The target is a bacterial protein of the tautomerase family.

Target sequence: MPFYTVTTSLKMDSAQKKDVIYGITDITIKLLNIPPDKIQVSIHNSEKDSLGRAGITLDNENFSENSRLIQLDPKNSYYNDLPKSEDMVIIELDIWDSYNLDQKEELVNKINEFFIKTFDLSGDNILILIRDMVPSNWTQNGAIGGRKEFLEKSRTYK

Starting minibinder sequence: SDDEEYERLFRRIRHLARDINYDYVKGREIADDLLDEFADVLERLIDLSPSVARAVKGYDFDEEGLREIARLFQ

A model of the two together, with the target as the first chain:
């Protein structure tokens, strides 16, 4: 059972947010065969002055040049024509400890591809953290994932 | 205790479900011994939990039905 927390500087309208939630859900179903009602996603928009790398905020006009190793050795730089403005996507995936490394790799590759193609992002601005948890650290409707009541109670809406 | 047995079998069935689901999404044949072990563990979980029994009521325990039940343990 996965929960995706998406933190991003991307300015998304309501239709784009729906596309992100649907796209992450669809990728998860196709790769892990999880029922859709157990795939949850939240999107958090962040100001660019609240995201950073290399000690530099994303709103810094020199973020493209100064947040990358090219600052350390300009003679060996391959980064010509870097964008003036960049966006970041940070995804924290809290997931039951039921999945192997190959499944995790396929999942992150498809999510990474989705964001690059949909928003024209630089791949190094996409960070995905996978945090395995035992089901006993997961609760829904007051039912703990490893307990006898979970399968029914987690789906009870009355 | 029944609670300790439930927790041990729940861990086991999640691993069996993972293997069933992975083979299915890869278009692979699901081994009969994998399905048989899944069904055996499931039957014991049904005995230990009325909630599991109700969640799987209405599924046949053929390959298609067991595959659909396996999704519930993900």
């Amino acid at each position: 059972m996965p929960f995706y927390t998406v933190t991003t500087s991307l300015k998304m309208d309501s239709a784009q947010k729906k596309d992100v939630i649907y796209g992450i859900t669809d990728i998860t179903i196709k790769l892990l065969n999880i029922p859709p009602d157990k795939i949850q996603v939240s999107i958090h928009n962040s100001e660019k002055d609240s995201l950073g790398r290399a000690g530099i905020t994303l709103d810094n006009e020199n973020f493209s040049e100064n947040s990358r190793l090219i600052q350390l050795d300009p003679k060996n730089s391959y980064y010509n024509d870097l964008p003036k403005s960049e966006d970041m996507v940070i995804i924290e995936l809290d997931i039951w400890d039921s999945y192997n490394l190959d499944q995790k790799e396929e999942l992150v590759n498809k999510i990474n591809e989705f964001f690059i193609k949909t928003f024209d992002l630089s791949g190094d601005n996409i960070l995905i953290l996978i945090r395995d948890m035992v089901p006993s650290n997961w609760t829904q409707n007051g039912a703990i994932g490893g307990r006898k009541e979970f399968l029914e109670k987690s789906r009870t809406y009355k | 205790s029944d609670d300790e047995e439930y927790e041990r079998l729940f861990r086991r069935i999640r691993h069996l479900a993972r293997d069933i689901n992975y083979d299915y999404v890869k278009g692979r044949e699901i081994a009969d011994d994998l399905l048989d072990e899944f069904a055996d563990v499931l039957e014991r979980l049904i005995d230990l939990s009325p909630s599991v029994a109700r969640a799987v009521k209405g599924y046949d325990f053929d390959e298609e039905g067991l595959r659909e039940i396996a999704r519930l343990f993900q």

All structures and binding effects described here are computed predictions, not laboratory measurements.

## Mutant 1

With Y6->R, F10->V and Q74->M, the binder's engagement with the target likely fades. In the starting design, helix 1 lays Y6 against the target's R147 and K148, and F10 against its W96, P135, G145 and G146. The terminal Q74 hydrogen-bonds to the target's M1 and Y99. Removing both rings may cost packing, but the mutant has no reliable modelled pose to check. The starting design remains the running best.

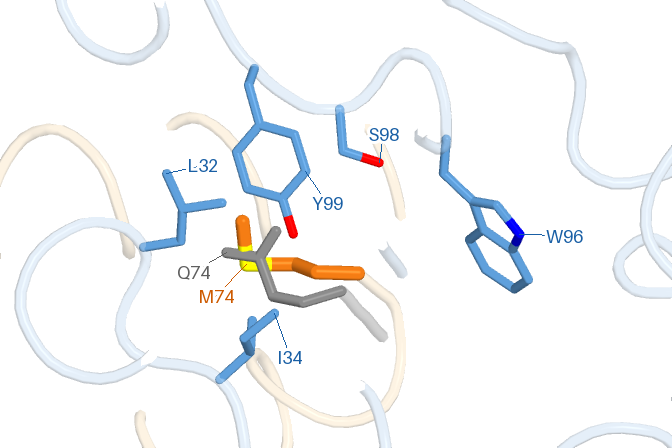
Q74->M near the target's L32, I34 and Y99, with the old side chain gray, the new one orange and target residues blue. Only one of the repeated predictions is pictured each time, with dashes for its possible hydrogen bonds; the discussion ignores those that don't recur across predictions.

## Mutant 2

R14->Y with V52->K is predicted to make the binder stick less tightly. R14 packs against the target's W96 and P135, forms a salt bridge with D97 and hydrogen-bonds to S98, while V52 only grazes the target's K148 and L151. Lysine there might be repelled by K148, but the mutant cannot be placed with confidence. Both edits are dropped.

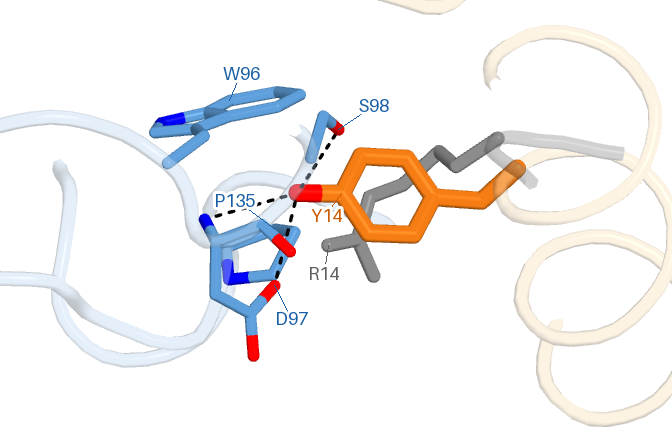
R14->Y beside the target's W96, D97, S98 and P135.

## Mutant 3

R54->Q with L72->R destabilizes the modelled complex. Neutral glutamine cannot keep R54's salt bridge to the target's E152, and arginine at 72, in helix 4, brings positive charge near the target's R155. Either could matter, and no dependable pose emerges to tell them apart. Neither is kept.

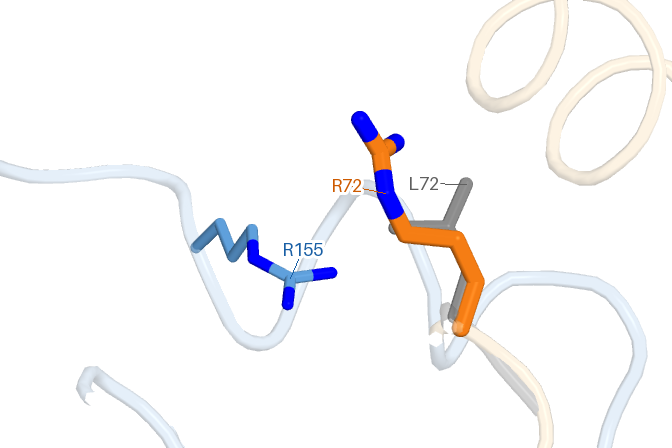
L72->R near the target's R155.

## Mutant 4

A55->V is predicted to outperform the running best by a wide margin. Alanine, in helix 3, scarcely reaches the target's L151, whereas valine packs against both L151 and E152. Its extra methyl groups probably fill a gap at the interface.

Elsewhere, binder residues R18, S51 and Q74 gain hydrogen bonds to the target's S98 backbone, E152 and L32 backbone, respectively, while R14 loses its bond to S98. This mutant becomes the running best.

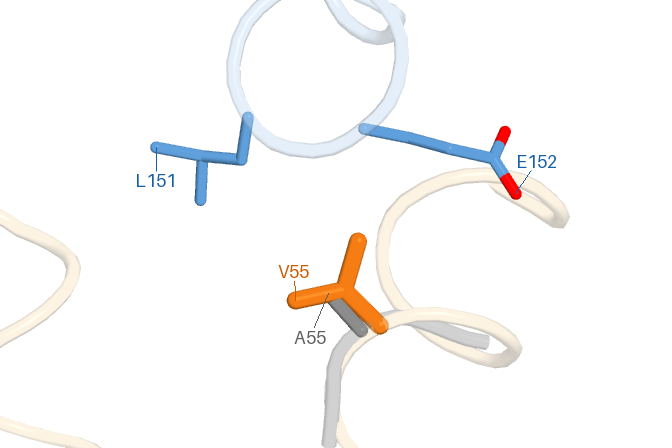
A55->V beside the target's L151 and E152.

## Mutant 5

The R14->Q mutant should bind about as well as the running best. Glutamine gives up the salt bridge to the target's D97 but still packs against W96 and P135, and the binder's R11 and H15 pick up nearby packing. Positive charge at 14 thus appears dispensable. The edit is not adopted.

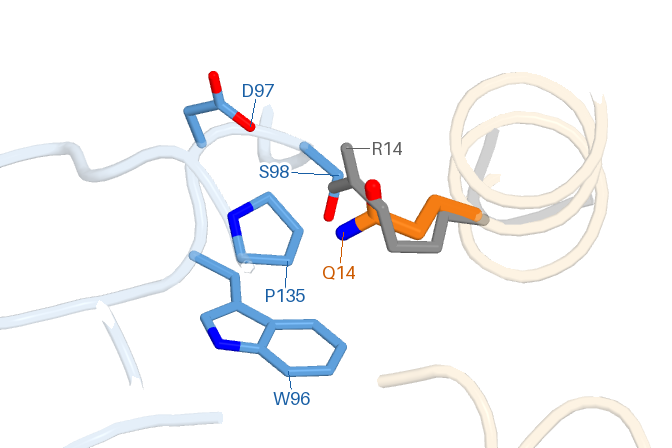
R14->Q beside the target's W96, D97, S98 and P135.

## Mutant 6

With R14->M and Y22->N, engagement likely intensifies. Methionine also forgoes the bridge to the target's D97, but packs against S98 as well as W96 and P135. A flexible, nonpolar chain plausibly suits those two rings. N22 touches the target's Q103 as tyrosine did. The credit belongs to the pair, which enters the running best.

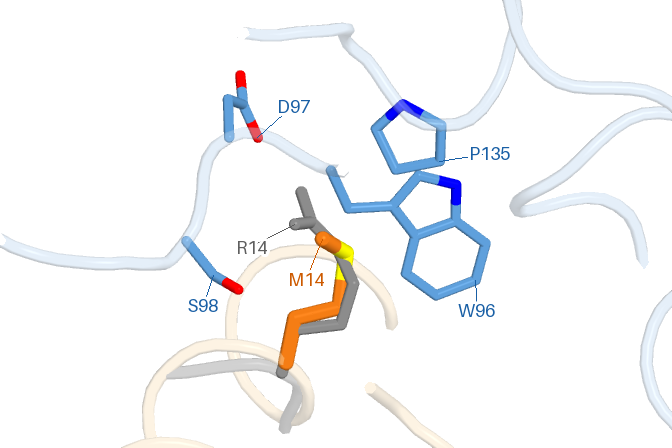
R14->M beside the target's W96, D97, S98 and P135.

## Mutant 7

K26->L with L72->V is expected to loosen binding greatly. Leucine at 26 loses the salt bridge to the target's E106. L72 only brushes the target's M1, P35, L151 and R155, while valine packs on L151 and makes a backbone hydrogen bond to K38. Meanwhile the binder's S51, R71 and Q74 lose hydrogen bonds to the target's K148, N33 and L32, though Q74 gains one to Y99. The pair is discarded.

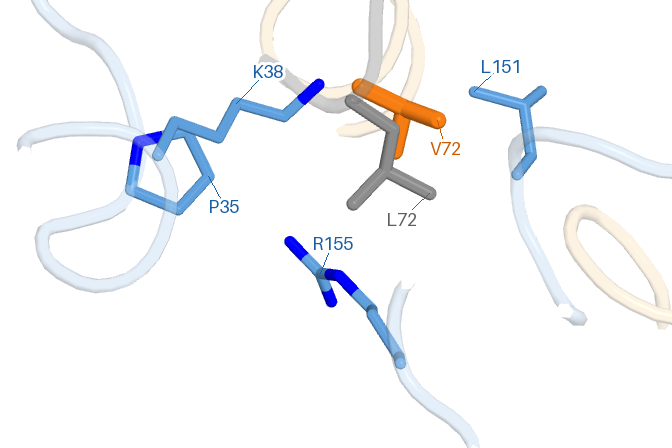
L72->V among the target's P35, K38, L151 and R155.

## Mutant 8

F10->L with K26->R strongly destabilizes the predicted complex. Arginine preserves the bridge to the target's E106. Leucine still meets the target's P135 and G146 but no longer reaches W96, and the binder's S51 loses its bond to the K148 backbone. The missing aromatic ring is a plausible cause, though it is not tested alone. Neither edit is kept.

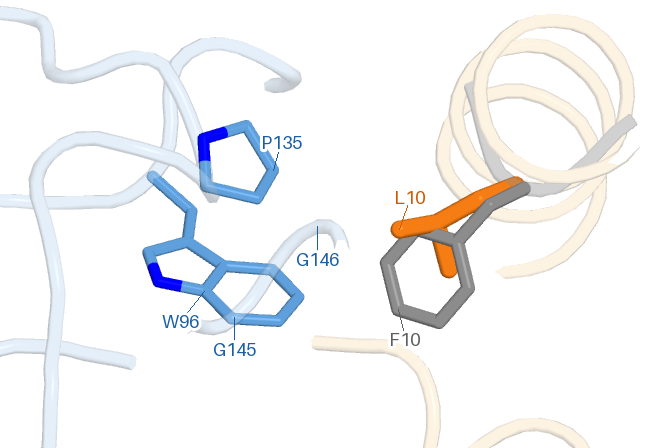
F10->L near the target's W96, P135, G145 and G146.

## Mutant 9

L72->V alone is predicted to fall far short of the running best. Valine again gains contact with the target's K38 and L151, and the binder's S51, R71 and Q74 lose the same hydrogen bonds as in mutant 7. This edit therefore suffices for a large loss even with K26 intact. A lightly touching residue can matter, perhaps by positioning its neighbours. L72 stays.

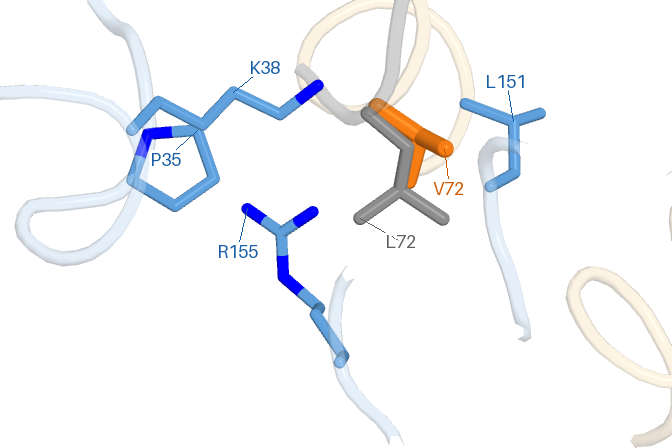
L72->V among the target's P35, K38, L151 and R155.

## Mutant 10

The mutant carrying D3->E, N21->A and L72->I should bind much less avidly than the running best. E3 bridges to the target's R147 as well as K148, but alanine gives up N21's hydrogen bond to the target's N33. Isoleucine packs on the target's L151, as valine did, and the binder's R71 and Q74 each lose a bond to N33. Weakened bonding around N33 may explain the result. All three are dropped.

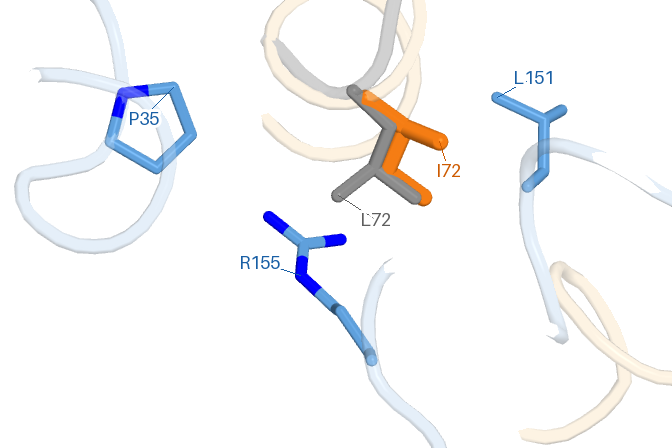
L72->I near the target's P35, L151 and R155.

## Mutant 11

With D2->R, D3->F and Y6->F, engagement likely fades sharply. R2 makes no lasting contact, and F3 trades the salt bridge to the target's K148 for packing on R147. F6 keeps the target's R147 and K148 but loses G146. Removing two acids and adding a base probably suits this positively charged loop poorly. The set is discarded.

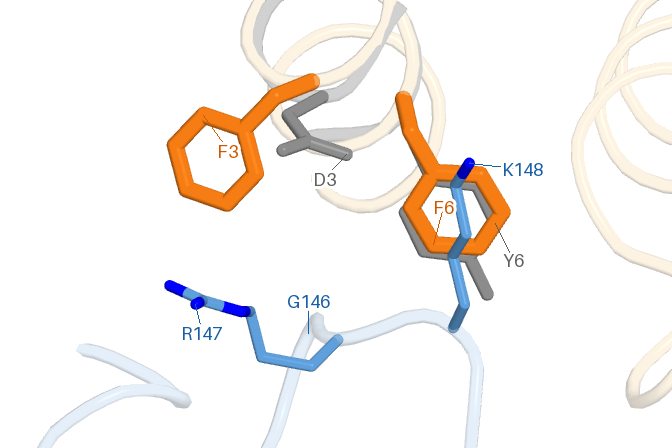
Y6->F and D3->F beside the target's G146, R147 and K148.

## Mutant 12

E7->D, R18->K and Q74->F are predicted to make the binder stick far less tightly. E7 has little contact to lose. R18, however, bonds to the target's S98 backbone and packs on S98, Y99 and Q103, and Q74 bonds to the backbone of the target's M1, L32 and N33. Lysine offers fewer hydrogen-bond donors than arginine, and phenylalanine's side chain none. Without a trustworthy pose, that explanation is tentative. None is kept.

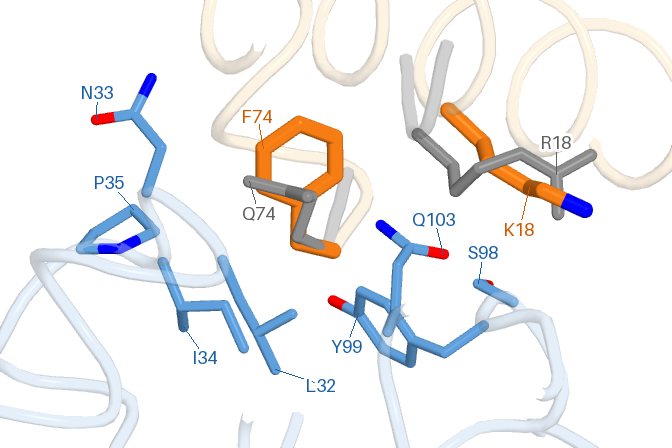
Q74->F and R18->K near the target's L32, N33, I34, S98, Y99 and Q103.

## Mutant 13

K26->R, V52->I and F73->Y together destabilize the modelled complex. Each new residue keeps its predecessor's target partner: R26 bridges to E106, I52 grazes K148 and Y73 packs on L151. The binder's R18 loses packing on the target's Y99 and Q103, but its Y6 gains hydrogen bonds, so the contacts give no clear explanation. The running best stands.

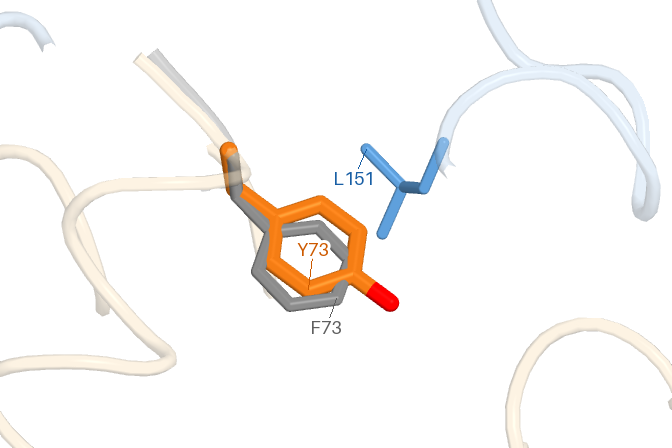
F73->Y beside the target's L151.

## Mutant 14

V25->I with L72->A is predicted to underperform the running best badly. V25 rests against the target's L31 and N33, where isoleucine might crowd, and alanine removes most of the sensitive L72 side chain. The mutant's placement is too uncertain to apportion blame, and both edits are dropped.

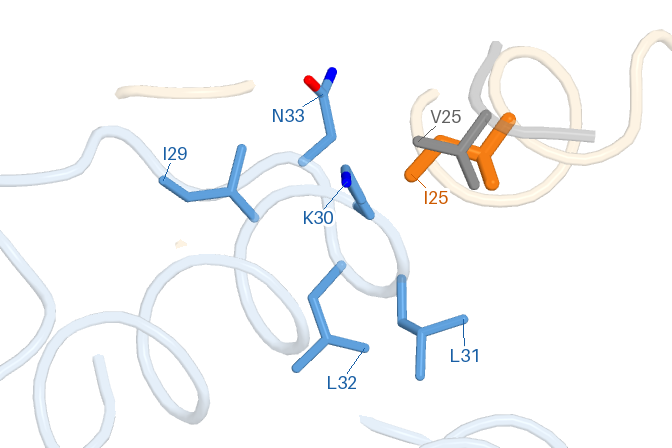
V25->I near the target's K30, L31, L32 and N33.

## Mutant 15

The R11->Y, L72->D mutant should bind less avidly than the running best. Tyrosine replaces a salt bridge to the target's D97 with a hydrogen bond, and packs on V134 and P135. D72 bridges to the target's R155 and bonds through its backbone to K38. Yet the binder's R71 loses a bond to the target's N33, and Q74 its backbone pairing with M1, losses that may outweigh the gains. Neither edit is kept.

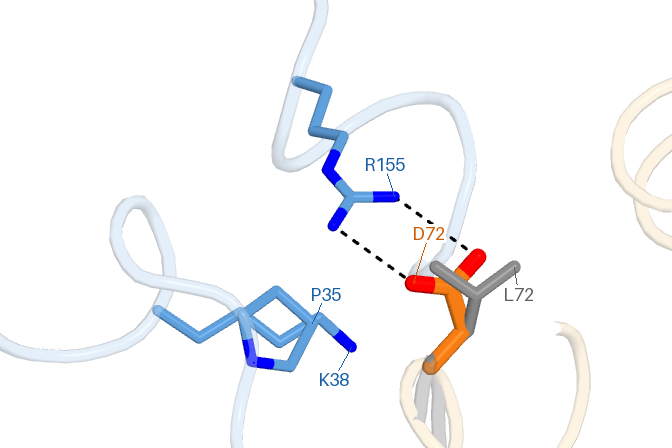
L72->D among the target's P35, K38 and R155.

## Mutant 16

With D36->A, engagement likely holds about steady. Neither side chain at this helix 2 position makes a lasting target contact, which probably explains why the charge can go. The edit is not carried forward.

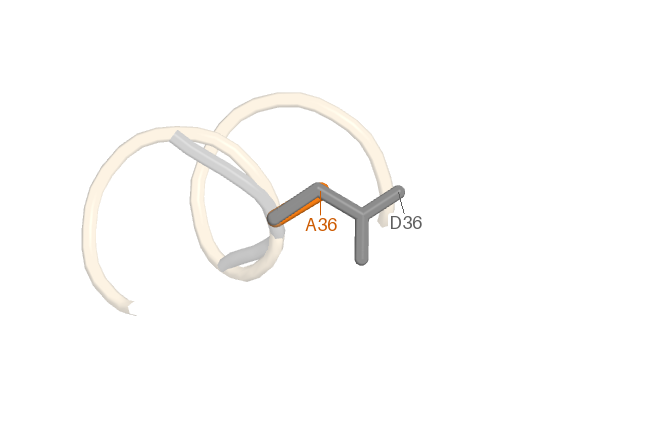
D36->A, with no target residue close enough to be drawn.

## Mutant 17

R11->P with L72->F is expected to weaken binding greatly. Proline loses the bridge to the target's D97 and, lacking a backbone NH, may distort helix 1. F72 packs on the target's P35 and R155, but the binder's R18 and L48 lose hydrogen bonds to the target's S98 and K148. The pair is discarded.

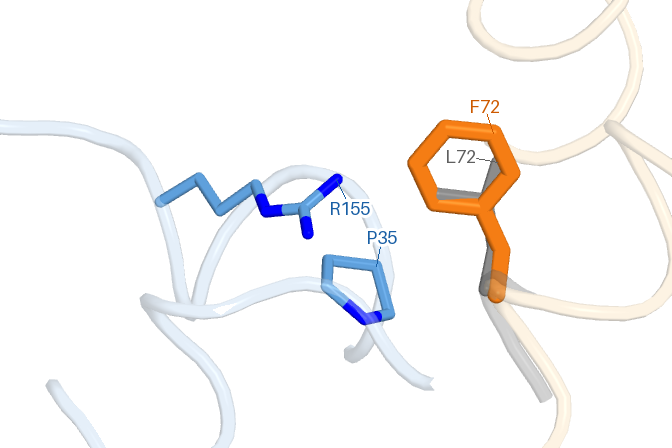
L72->F beside the target's P35 and R155.

## Mutant 18

H15->F, E43->Q and L45->M together stabilize the predicted complex. F15 packs on the target's S98 as histidine did, and positions 43 and 45, in helix 2, make no steady target contact before or after. The binder's S51 gains packing on the target's E149. A less polar ring or a subtle shift in the fold might help, but the contacts do not settle it. All three join the running best.

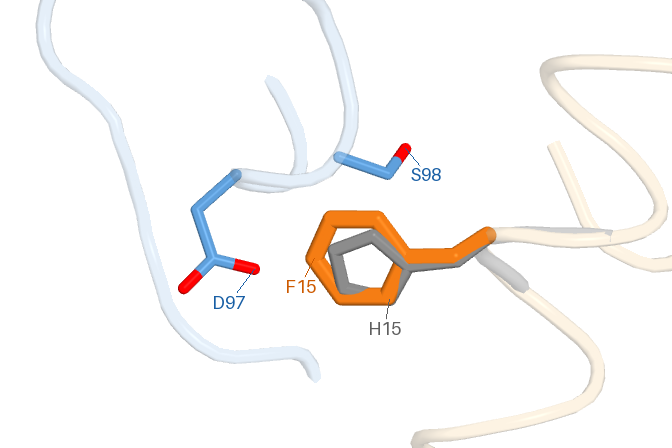
H15->F near the target's D97 and S98.

## Mutant 19

Y24->V is predicted to roughly match the running best. Tyrosine packs against the target's N33, which valine hardly reaches, so this packing seems to contribute little. The edit is not adopted.

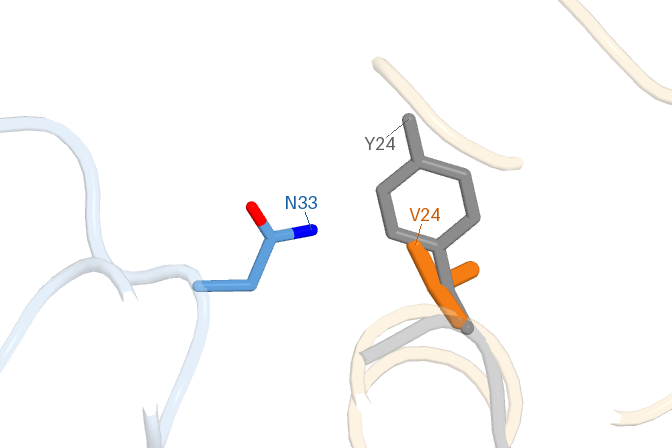
Y24->V near the target's N33.

## The overall best

Mutant 18 is the best design. It carries R14->M, H15->F, Y22->N, E43->Q, L45->M and A55->V, has a confidently modelled interface, and is predicted to bind far better than the starting design.

Final sequence: SDDEEYERLFRRIMFLARDINNDYVKGREIADDLLDEFADVLQRMIDLSPSVARVVKGYDFDEEGLREIARLFQ

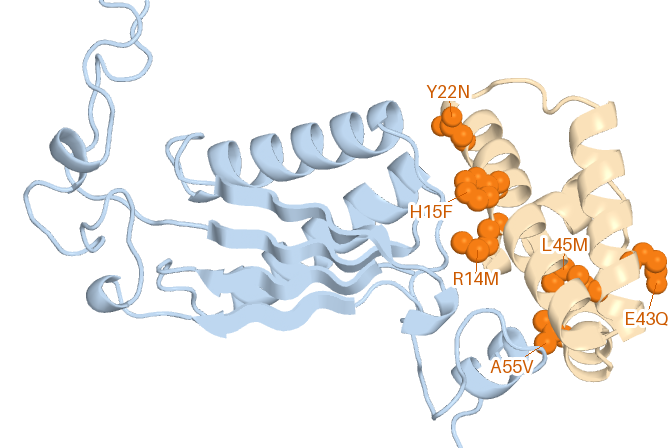
The final complex, with the target pale blue, the binder pale orange and side chains that differ from the start as orange spheres.

## What the target wants

The predictions favor nonpolar packing in two places. Binder position 55 prefers valine to alanine against the target's L151 and E152, the only gain traced to a single edit. The target's W96 and P135 are covered by the binder's aromatic F10 and by position 14, which needs no charge and carries methionine in the best design.

Around these, the favored design pairs charges, binder to target: D3 with K148, R11 with D97, K26 with E106 and R54 with E152. Its Y6 lies along the target's G146 to K148. Polar side chains supply hydrogen bonds, from R18 to the target's S98, from S51 to K148 and E152, and from N21, R71 and Q74 to N33. Support for these comes from modelled contacts and combined edits, so their individual importance is uncertain.

The predictions also favor keeping leucine at binder position 72: every mutant replacing it fares worse, although only valine is tested alone. They argue against proline within helix 1, stripping the acids that face the target's R147 and K148, and gaining local contacts at the expense of the surrounding hydrogen bonds. Binder positions 24 and 36 tolerate the smaller side chains tried.